Side-chain replacements in a minibinder against a bacterial PC4 domain protein

The target is a bacterial transcriptional coactivator p15 (PC4) C-terminal domain-containing protein.

Target sequence: MSAQLIFRDKYIYTNGAIREMVIWRLPDTDSERPHGLKYRLYYGHSDKCLVRYDNERGKGDHRHEGSQEAPYTFISVEQLIQDFKADIERLRGNQYE

Starting binder sequence: SRARRREMERITYLIYLAVRQSAINMLRDPRITRAQLEAFRGQVEFADEQARALRNARLIGEAETLKGLLRRLERKLAAQ

Co-folded model of the target and the binder:
Amino acid sequence: MSAQLIFRDKYIYTNGAIREMVIWRLPDTDSERPHGLKYRLYYGHSDKCLVRYDNERGKGDHRHEGSQEAPYTFISVEQLIQDFKADIERLRGNQYE
Amino acid sequence: SRARRREMERITYLIYLAVRQSAINMLRDPRITRAQLEAFRGQVEFADEQARALRNARLIGEAETLKGLLRRLERKLAAQ
Repeated sequence: MSAQLIFRDKYIYTNGAIREMVIWRLPDTDSERPHGLKYRLYYGHSDKCLVRYDNERGKGDHRHEGSQEAPYTFISVEQLIQDFKADIERLRGNQYE
Repeated sequence: SRARRREMERITYLIYLAVRQSAINMLRDPRITRAQLEAFRGQVEFADEQARALRNARLIGEAETLKGLLRRLERKLAAQ
């Protein structure tokens, strides 16, 4: 009847950063989500988003990093997760001297 | 359908890889917390449910590997 949860991941880093990924398969596609998936991928602290991929709020697929927000070209779940992980690796490398 | 099933099998394998990496990170850290362990337990349970729903022998075996990692992490937390 409603969305089916198909991917879930949560990890808490020792510095308190959170990585959370949730992907649902929707019962129907629409113009906002022609691929039929609804998702939220978040990396940051409880009080500060460092990078987020989502398509939950009527903007279609999009990516948010710091003050930047832009459309995201969805290809596949595999690519989405890879793109998100690459961002995390880059951001964690920037945090350590 | 066959395509949907193959997609779900690929996604379930991605879950396995993510959970396995989390376990590796937690085993390498000097200390872990109960919050981290409970989050990890939830991930193992989700991976197992997905693998069994698909009736995929490889994925079920991978979920069993994750359960072994969970037991190791339980022992690590208990020893702290």

Every structure and outcome described here is computed, and none comes from a measurement.

Round 1. The replacement E7L, in the binder's first helix, removes a glutamate that forms a salt bridge with target R25. The variant ranks lower than the starting design, which remains the baseline. L7 makes no lasting contact with the target, so the likely cost is a charge pair given up with no hydrophobic contact in return.

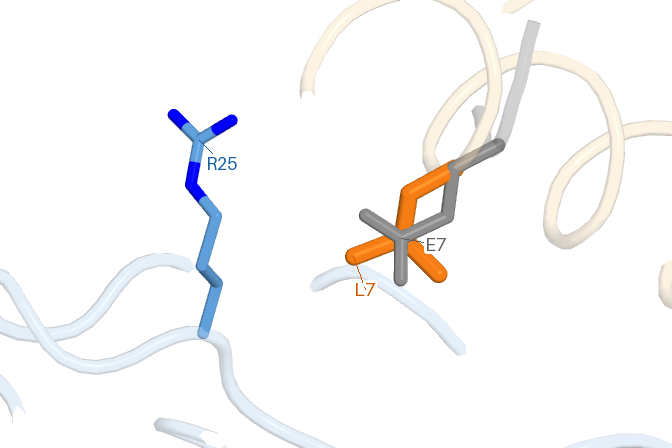
E7L beside target R25, with the old side chain in gray, the new one in orange and the target in blue. Dashes in these pictures mark polar contacts in a single prediction; the text counts only contacts that most of the models share.

Round 2. R4Y+Q36W+G42M alters both of the binder's first two helices. Binder R4 rests against target R25 despite their like charges, Q36 hydrogen-bonds to the backbone of target I12, and the backbone of G42 hydrogen-bonds to target R8. Computed binding goes down sharply. The variant cannot be placed reliably on the target, so its contacts are unknown. Lost hydrogen bonds or added bulk could be responsible, but no single replacement can be blamed.

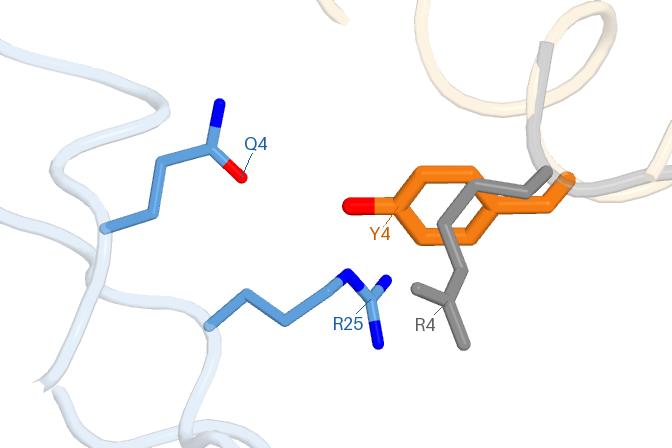
R4Y near target Q4 and R25, with the variant laid onto the baseline's pose.

Round 3. In R6A+I15V+N25D, binder R6 has no consistent partner to lose, whereas I15 touches target F7 and N25 touches target Y11. The combination is inferior by the score. Its binding arrangement is uncertain. Valine may be too short to cover F7, or a charged aspartate may sit poorly against an aromatic ring, and this round cannot separate those effects.

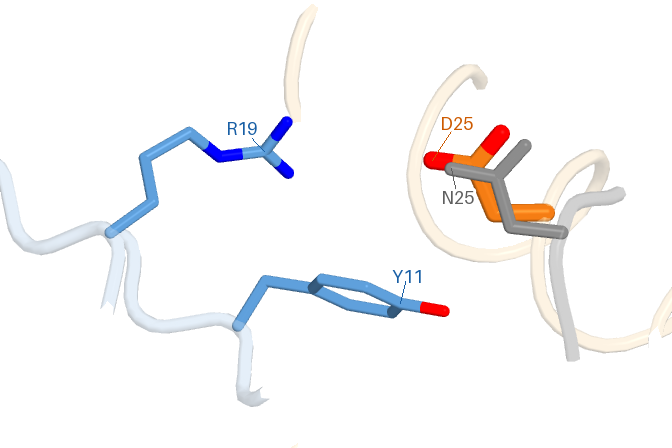
N25D with target Y11 and R19.

Round 4. L14Y+Q43Y+F46S changes binder L14, which lies against target E78, along with Q43 and F46 in the second helix. Q43 hydrogen-bonds to the backbone of target R8 and touches target D9, while F46 covers the target strand from L5 to R8. This variant ranks far lower, and the prediction settles on no clear complex. Trading a broad ring for a small polar serine is a plausible cause, although either tyrosine could contribute.

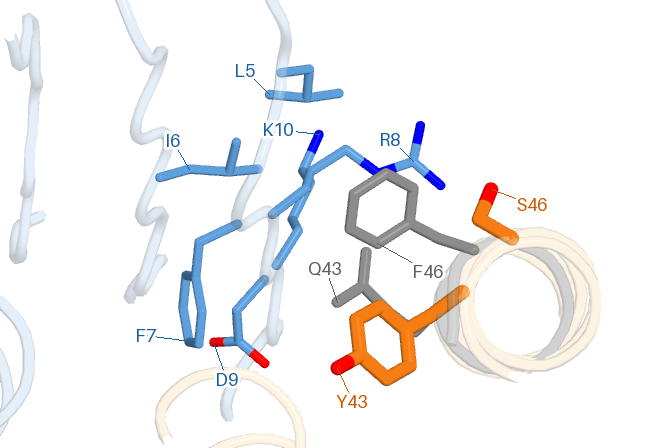
Q43Y and F46S along target L5 to K10, superimposed on the baseline's pose.

Round 5. F46L changes only the binder ring that spans target L5, I6, F7 and R8. Computed binding drops steeply, and no dependable placement emerges. Because leucine is also hydrophobic, that property alone seems insufficient here. A flat ring can lie across the backbone and side chains of a strand, which a smaller, branched side chain probably cannot match. This reading also fits the serine variant of round 4.

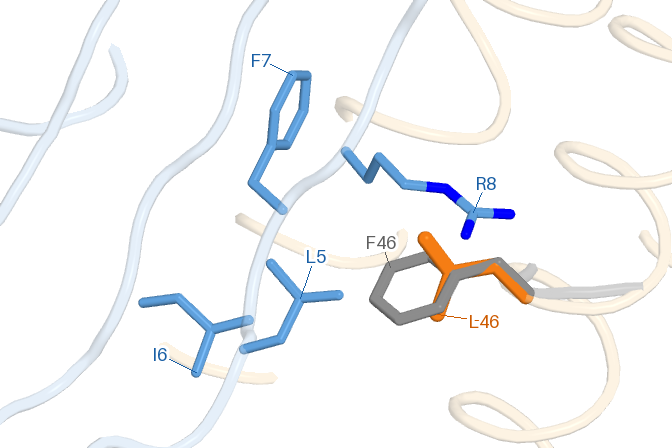
F46L against target L5, I6, F7 and R8, overlaid on the baseline's pose.

Round 6. R4P+A18L+Q43Y replaces binder R4, the neighbor of target R25, and A18, which only grazes target D9 and R19. It also replaces Q43, the partner of target R8 and D9. By the score, the result is far inferior. The model is too uncertain to show new contacts, and each change is suspect: proline disrupts helical hydrogen bonding, leucine needs more room than alanine, and tyrosine may not reproduce glutamine's bond to the target backbone.

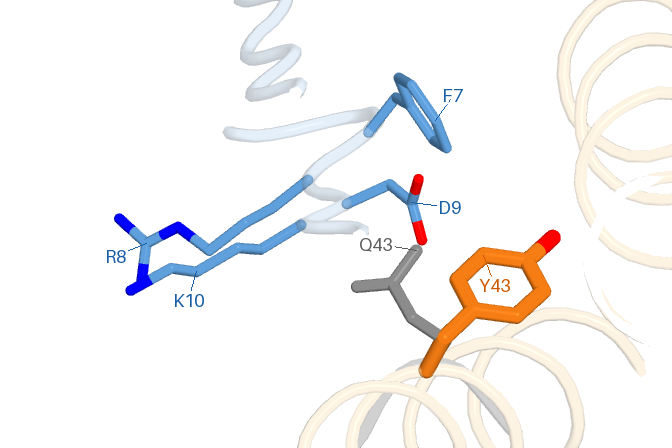
Q43Y with target F7, R8, D9 and K10.

Round 7. I11W puts tryptophan in the binder's first helix, where isoleucine nestles among I6 and F7 of a target strand and V77 of a target helix. The variant ranks much lower and has no well-defined position on the target. The hydrophobic space between strand and helix probably suits the compact shape of isoleucine better than a large, rigid indole.

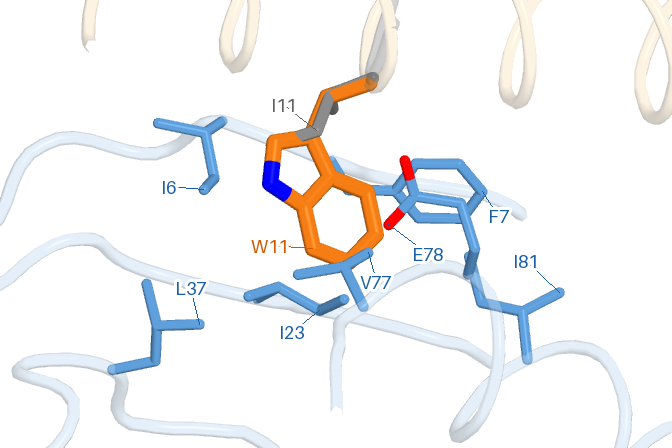
I11W among target I6, F7, V77 and their neighbors, laid onto the baseline's pose.

Round 8. S22L replaces a binder serine that sits against target Y11 and hydrogen-bonds to target R19. Computed binding goes down by a large margin, so the starting design is still the baseline. The new contacts cannot be read with confidence. Leucine lacks the hydroxyl and takes up more space, which suggests that this site prefers a small polar residue.

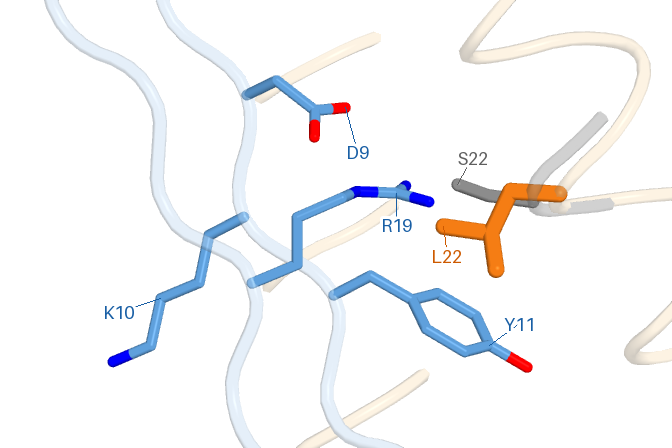
S22L near target D9, K10, Y11 and R19, shown in the baseline's pose.

Round 9. D29N turns an acid into its amide in a binder loop, where the aspartate only brushes target Y11 and T14. The variant ranks far higher and becomes the baseline. N29 now lies against target E97. Since aspartate and asparagine are nearly the same size, the likely benefit is the removal of a negative charge that would repel that glutamate.

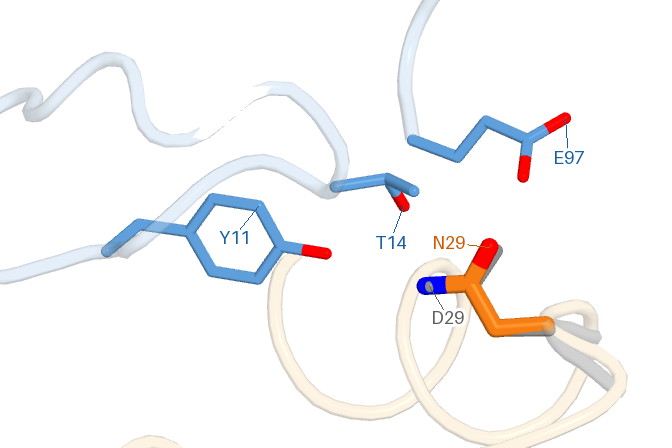
D29N with target Y11, T14 and E97.

Round 10. With D29N carried forward, R4Y+R10V+I15L alters the binder's first helix, where R4 adjoins target R25, R10 forms a salt bridge with target E78, and I15 touches target F7. The set is inferior to the baseline by the score. Y4 stays against R25 and hydrogen-bonds to target Q4, and L15 still meets F7, but V10 has no steady partner. Elsewhere, binder L14 reaches target V77, binder Q50 bonds to the backbone of target I6, and binder F46 loses touch with target R8. The missing salt bridge may outweigh the added contacts, though R10V is not tested alone.

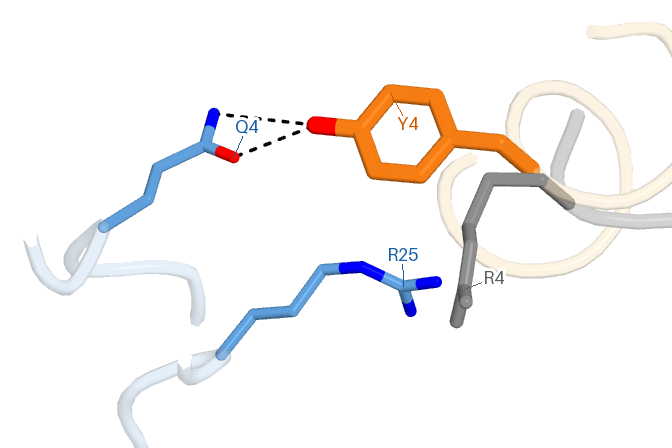
R4Y beside target Q4 and R25.

Round 11. I11M exchanges the binder isoleucine that contacts target I6, F7 and V77 for methionine. Computed binding falls a long way, and the geometry of the complex is left unresolved. Methionine is close to isoleucine in volume but is longer, unbranched and more flexible. Together with round 7, this suggests that the site selects for shape as well as hydrophobicity.

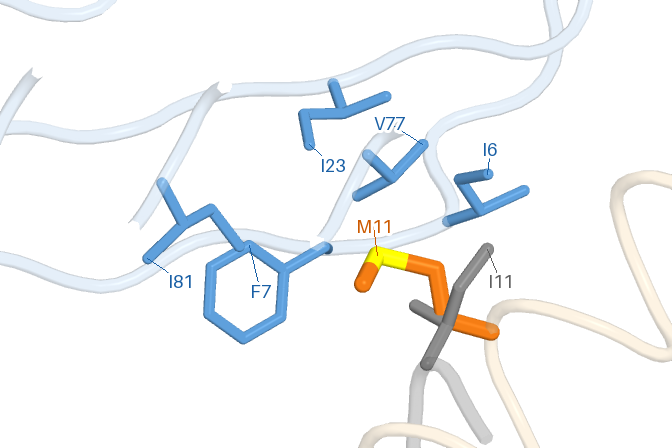
I11M among target I6, F7, I23, V77 and I81.

Round 12. M26G removes a side chain that leans on target Y11 from late in the binder's first helix. The design ranks far below the baseline and yields no trustworthy picture of the interface. Glycine offers nothing to cover the tyrosine ring and also tends to destabilize helices, so either effect could explain the loss.

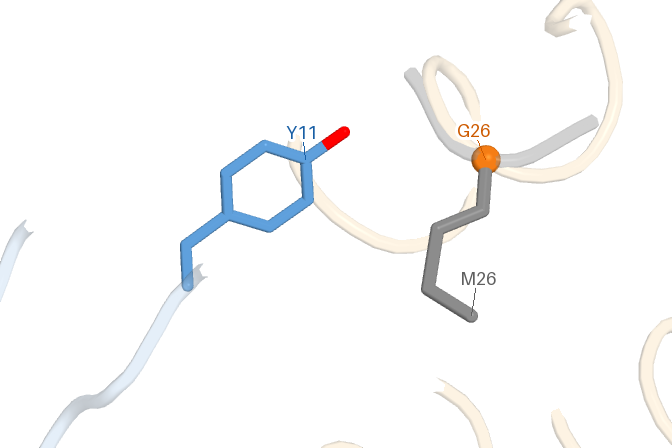
M26G beside target Y11, superimposed on the baseline's pose.

Round 13. N29K places lysine at the binder loop position that contacts target E97. The score marks it as greatly inferior. No reliable arrangement is predicted, so there is no evidence that the opposite charges pair up. Both aspartate and lysine fare much worse than asparagine here, which points to a preference for a short, neutral, polar side chain that simple charge attraction would not explain.

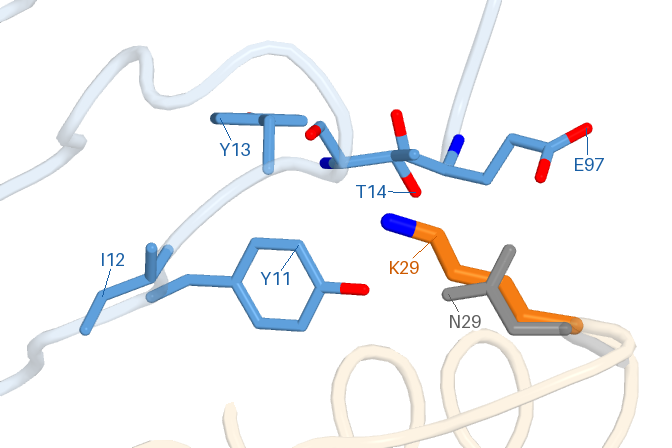
N29K near target Y11 to T14 and E97, overlaid on the baseline's pose.

Round 14. A18T replaces an alanine in the binder's first helix that, in the current baseline, just reaches target D9 and K85. Computed binding goes up strongly, and D29N+A18T becomes the baseline. T18 rests against K85 and hydrogen-bonds to it. Binder L14 also gains contact with target F7 and I81, while binder N25 leaves target Y11. Threonine probably fills a small gap while offering the lysine a hydroxyl partner. The leucine of round 6 could not make that bond, although the accompanying changes cloud the comparison.

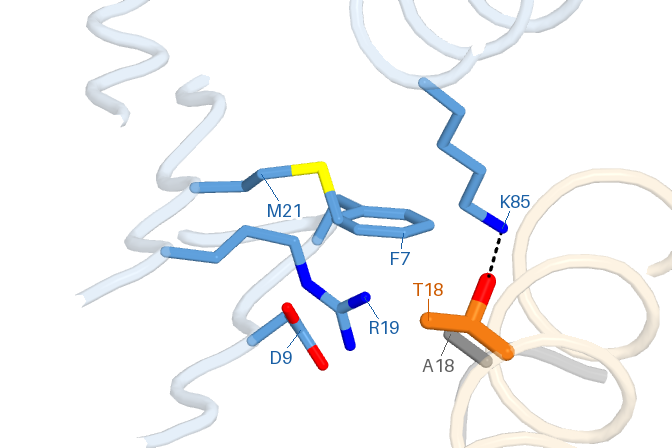
A18T with target F7, D9, R19, M21 and K85.

Round 15. R28K swaps one positive side chain for another at a binder position that only skims target Y96. The ranking is essentially unchanged, and the baseline keeps its arginine. K28 has no persistent target contact, consistent with a peripheral position that contributes little with either residue.

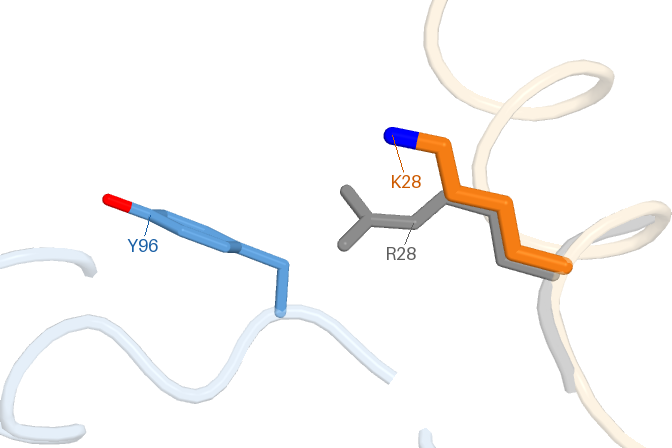
R28K beside target Y96.

Round 16. M26L+Q43N+E62N makes a replacement in each binder helix. M26 touches target Y11, Q43 contacts target R8 and D9 and bonds to the R8 backbone, and E62 has no regular target partner. The variant is superior by the score, and all three replacements enter the baseline. L26 keeps the Y11 contact, while N43 lies against target D9 and hydrogen-bonds to it and to the backbone of target K10. N62 stays out of the interface, and binder I11 loses contact with target F7. The shorter amide's new bonds are a plausible source of the gain, but the credit belongs to the set.

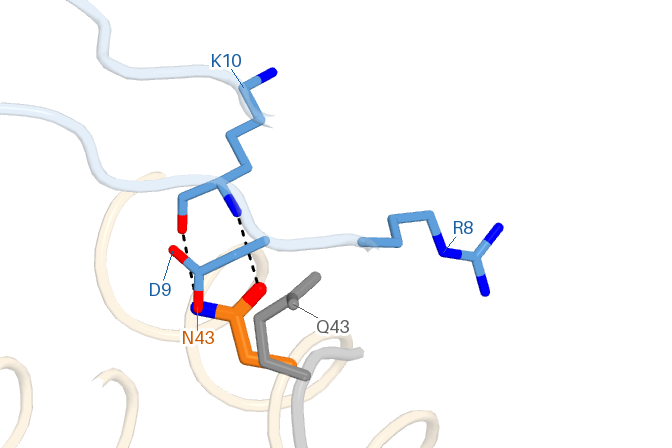
Q43N with target R8, D9 and K10.

Round 17. A79R changes an alanine near the end of the binder's third helix that has no stable contact with the target. Computed binding stays about level, and the replacement is not kept. R79 finds no partner either, presumably because it lies too far from the interface.

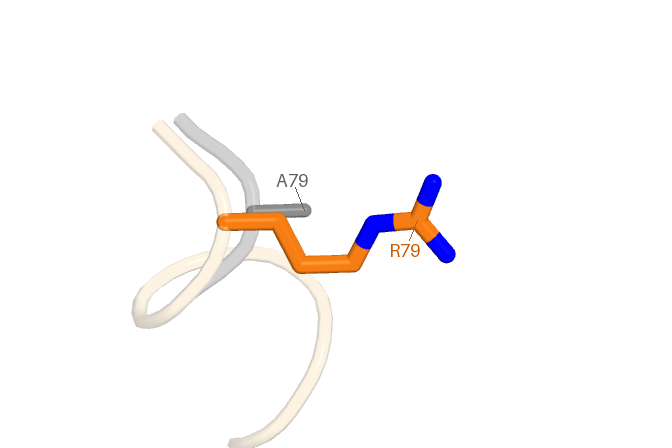
A79R, with no target residue near enough to be drawn.

The best design in the series is that of round 16, which carries A18T+M26L+D29N+Q43N+E62N. It ranks far higher than the start, and its interface is predicted with confidence.

Final binder sequence: SRARRREMERITYLIYLTVRQSAINLLRNPRITRAQLEAFRGNVEFADEQARALRNARLIGNAETLKGLLRRLERKLAAQ

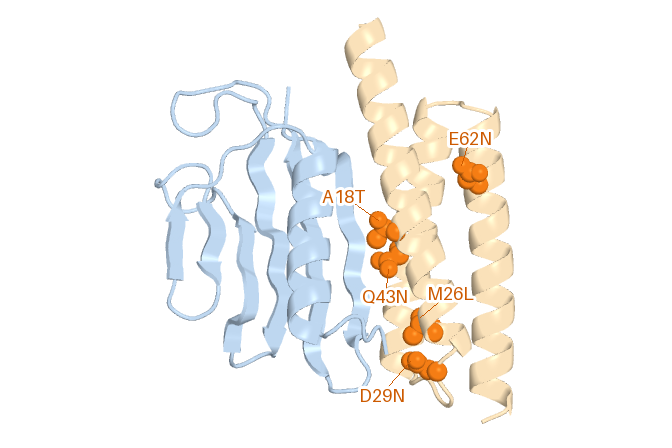
The whole final complex, with the target in pale blue, the binder in pale orange and the side chains that differ from the start as orange spheres.

Against this target, the predictions favor a closely fitted hydrophobic center supplied by the binder's first two helices. Binder F46 lays an aromatic ring along target L5 to R8, and I11 fits a compact, branched side chain between target I6 and V77. Binder M8, L14 and I15 extend this patch over target I6, F7 and I81, although none is tested alone. Binder position 26 appears to need a hydrophobic side chain, methionine or leucine, against target Y11.

Around that center, the predictions favor short, neutral, hydrogen-bonding residues on the binder: T18 for target K85, S22 for target R19, and N29, which in the final model bonds to target T14 and touches target E97. Binder N43, facing target D9 and K10, fits the same pattern, with support only from a combined change. The salt bridge from binder E7 to target R25 is worth keeping, as is probably that from binder R10 to target E78.

The predictions disfavor a charge of either sign at binder position 29, leucine at 7 or 22, and glycine at 26. They also argue against treating hydrophobic residues as interchangeable, since leucine at binder position 46, or methionine or tryptophan at 11, is enough to lower computed binding sharply.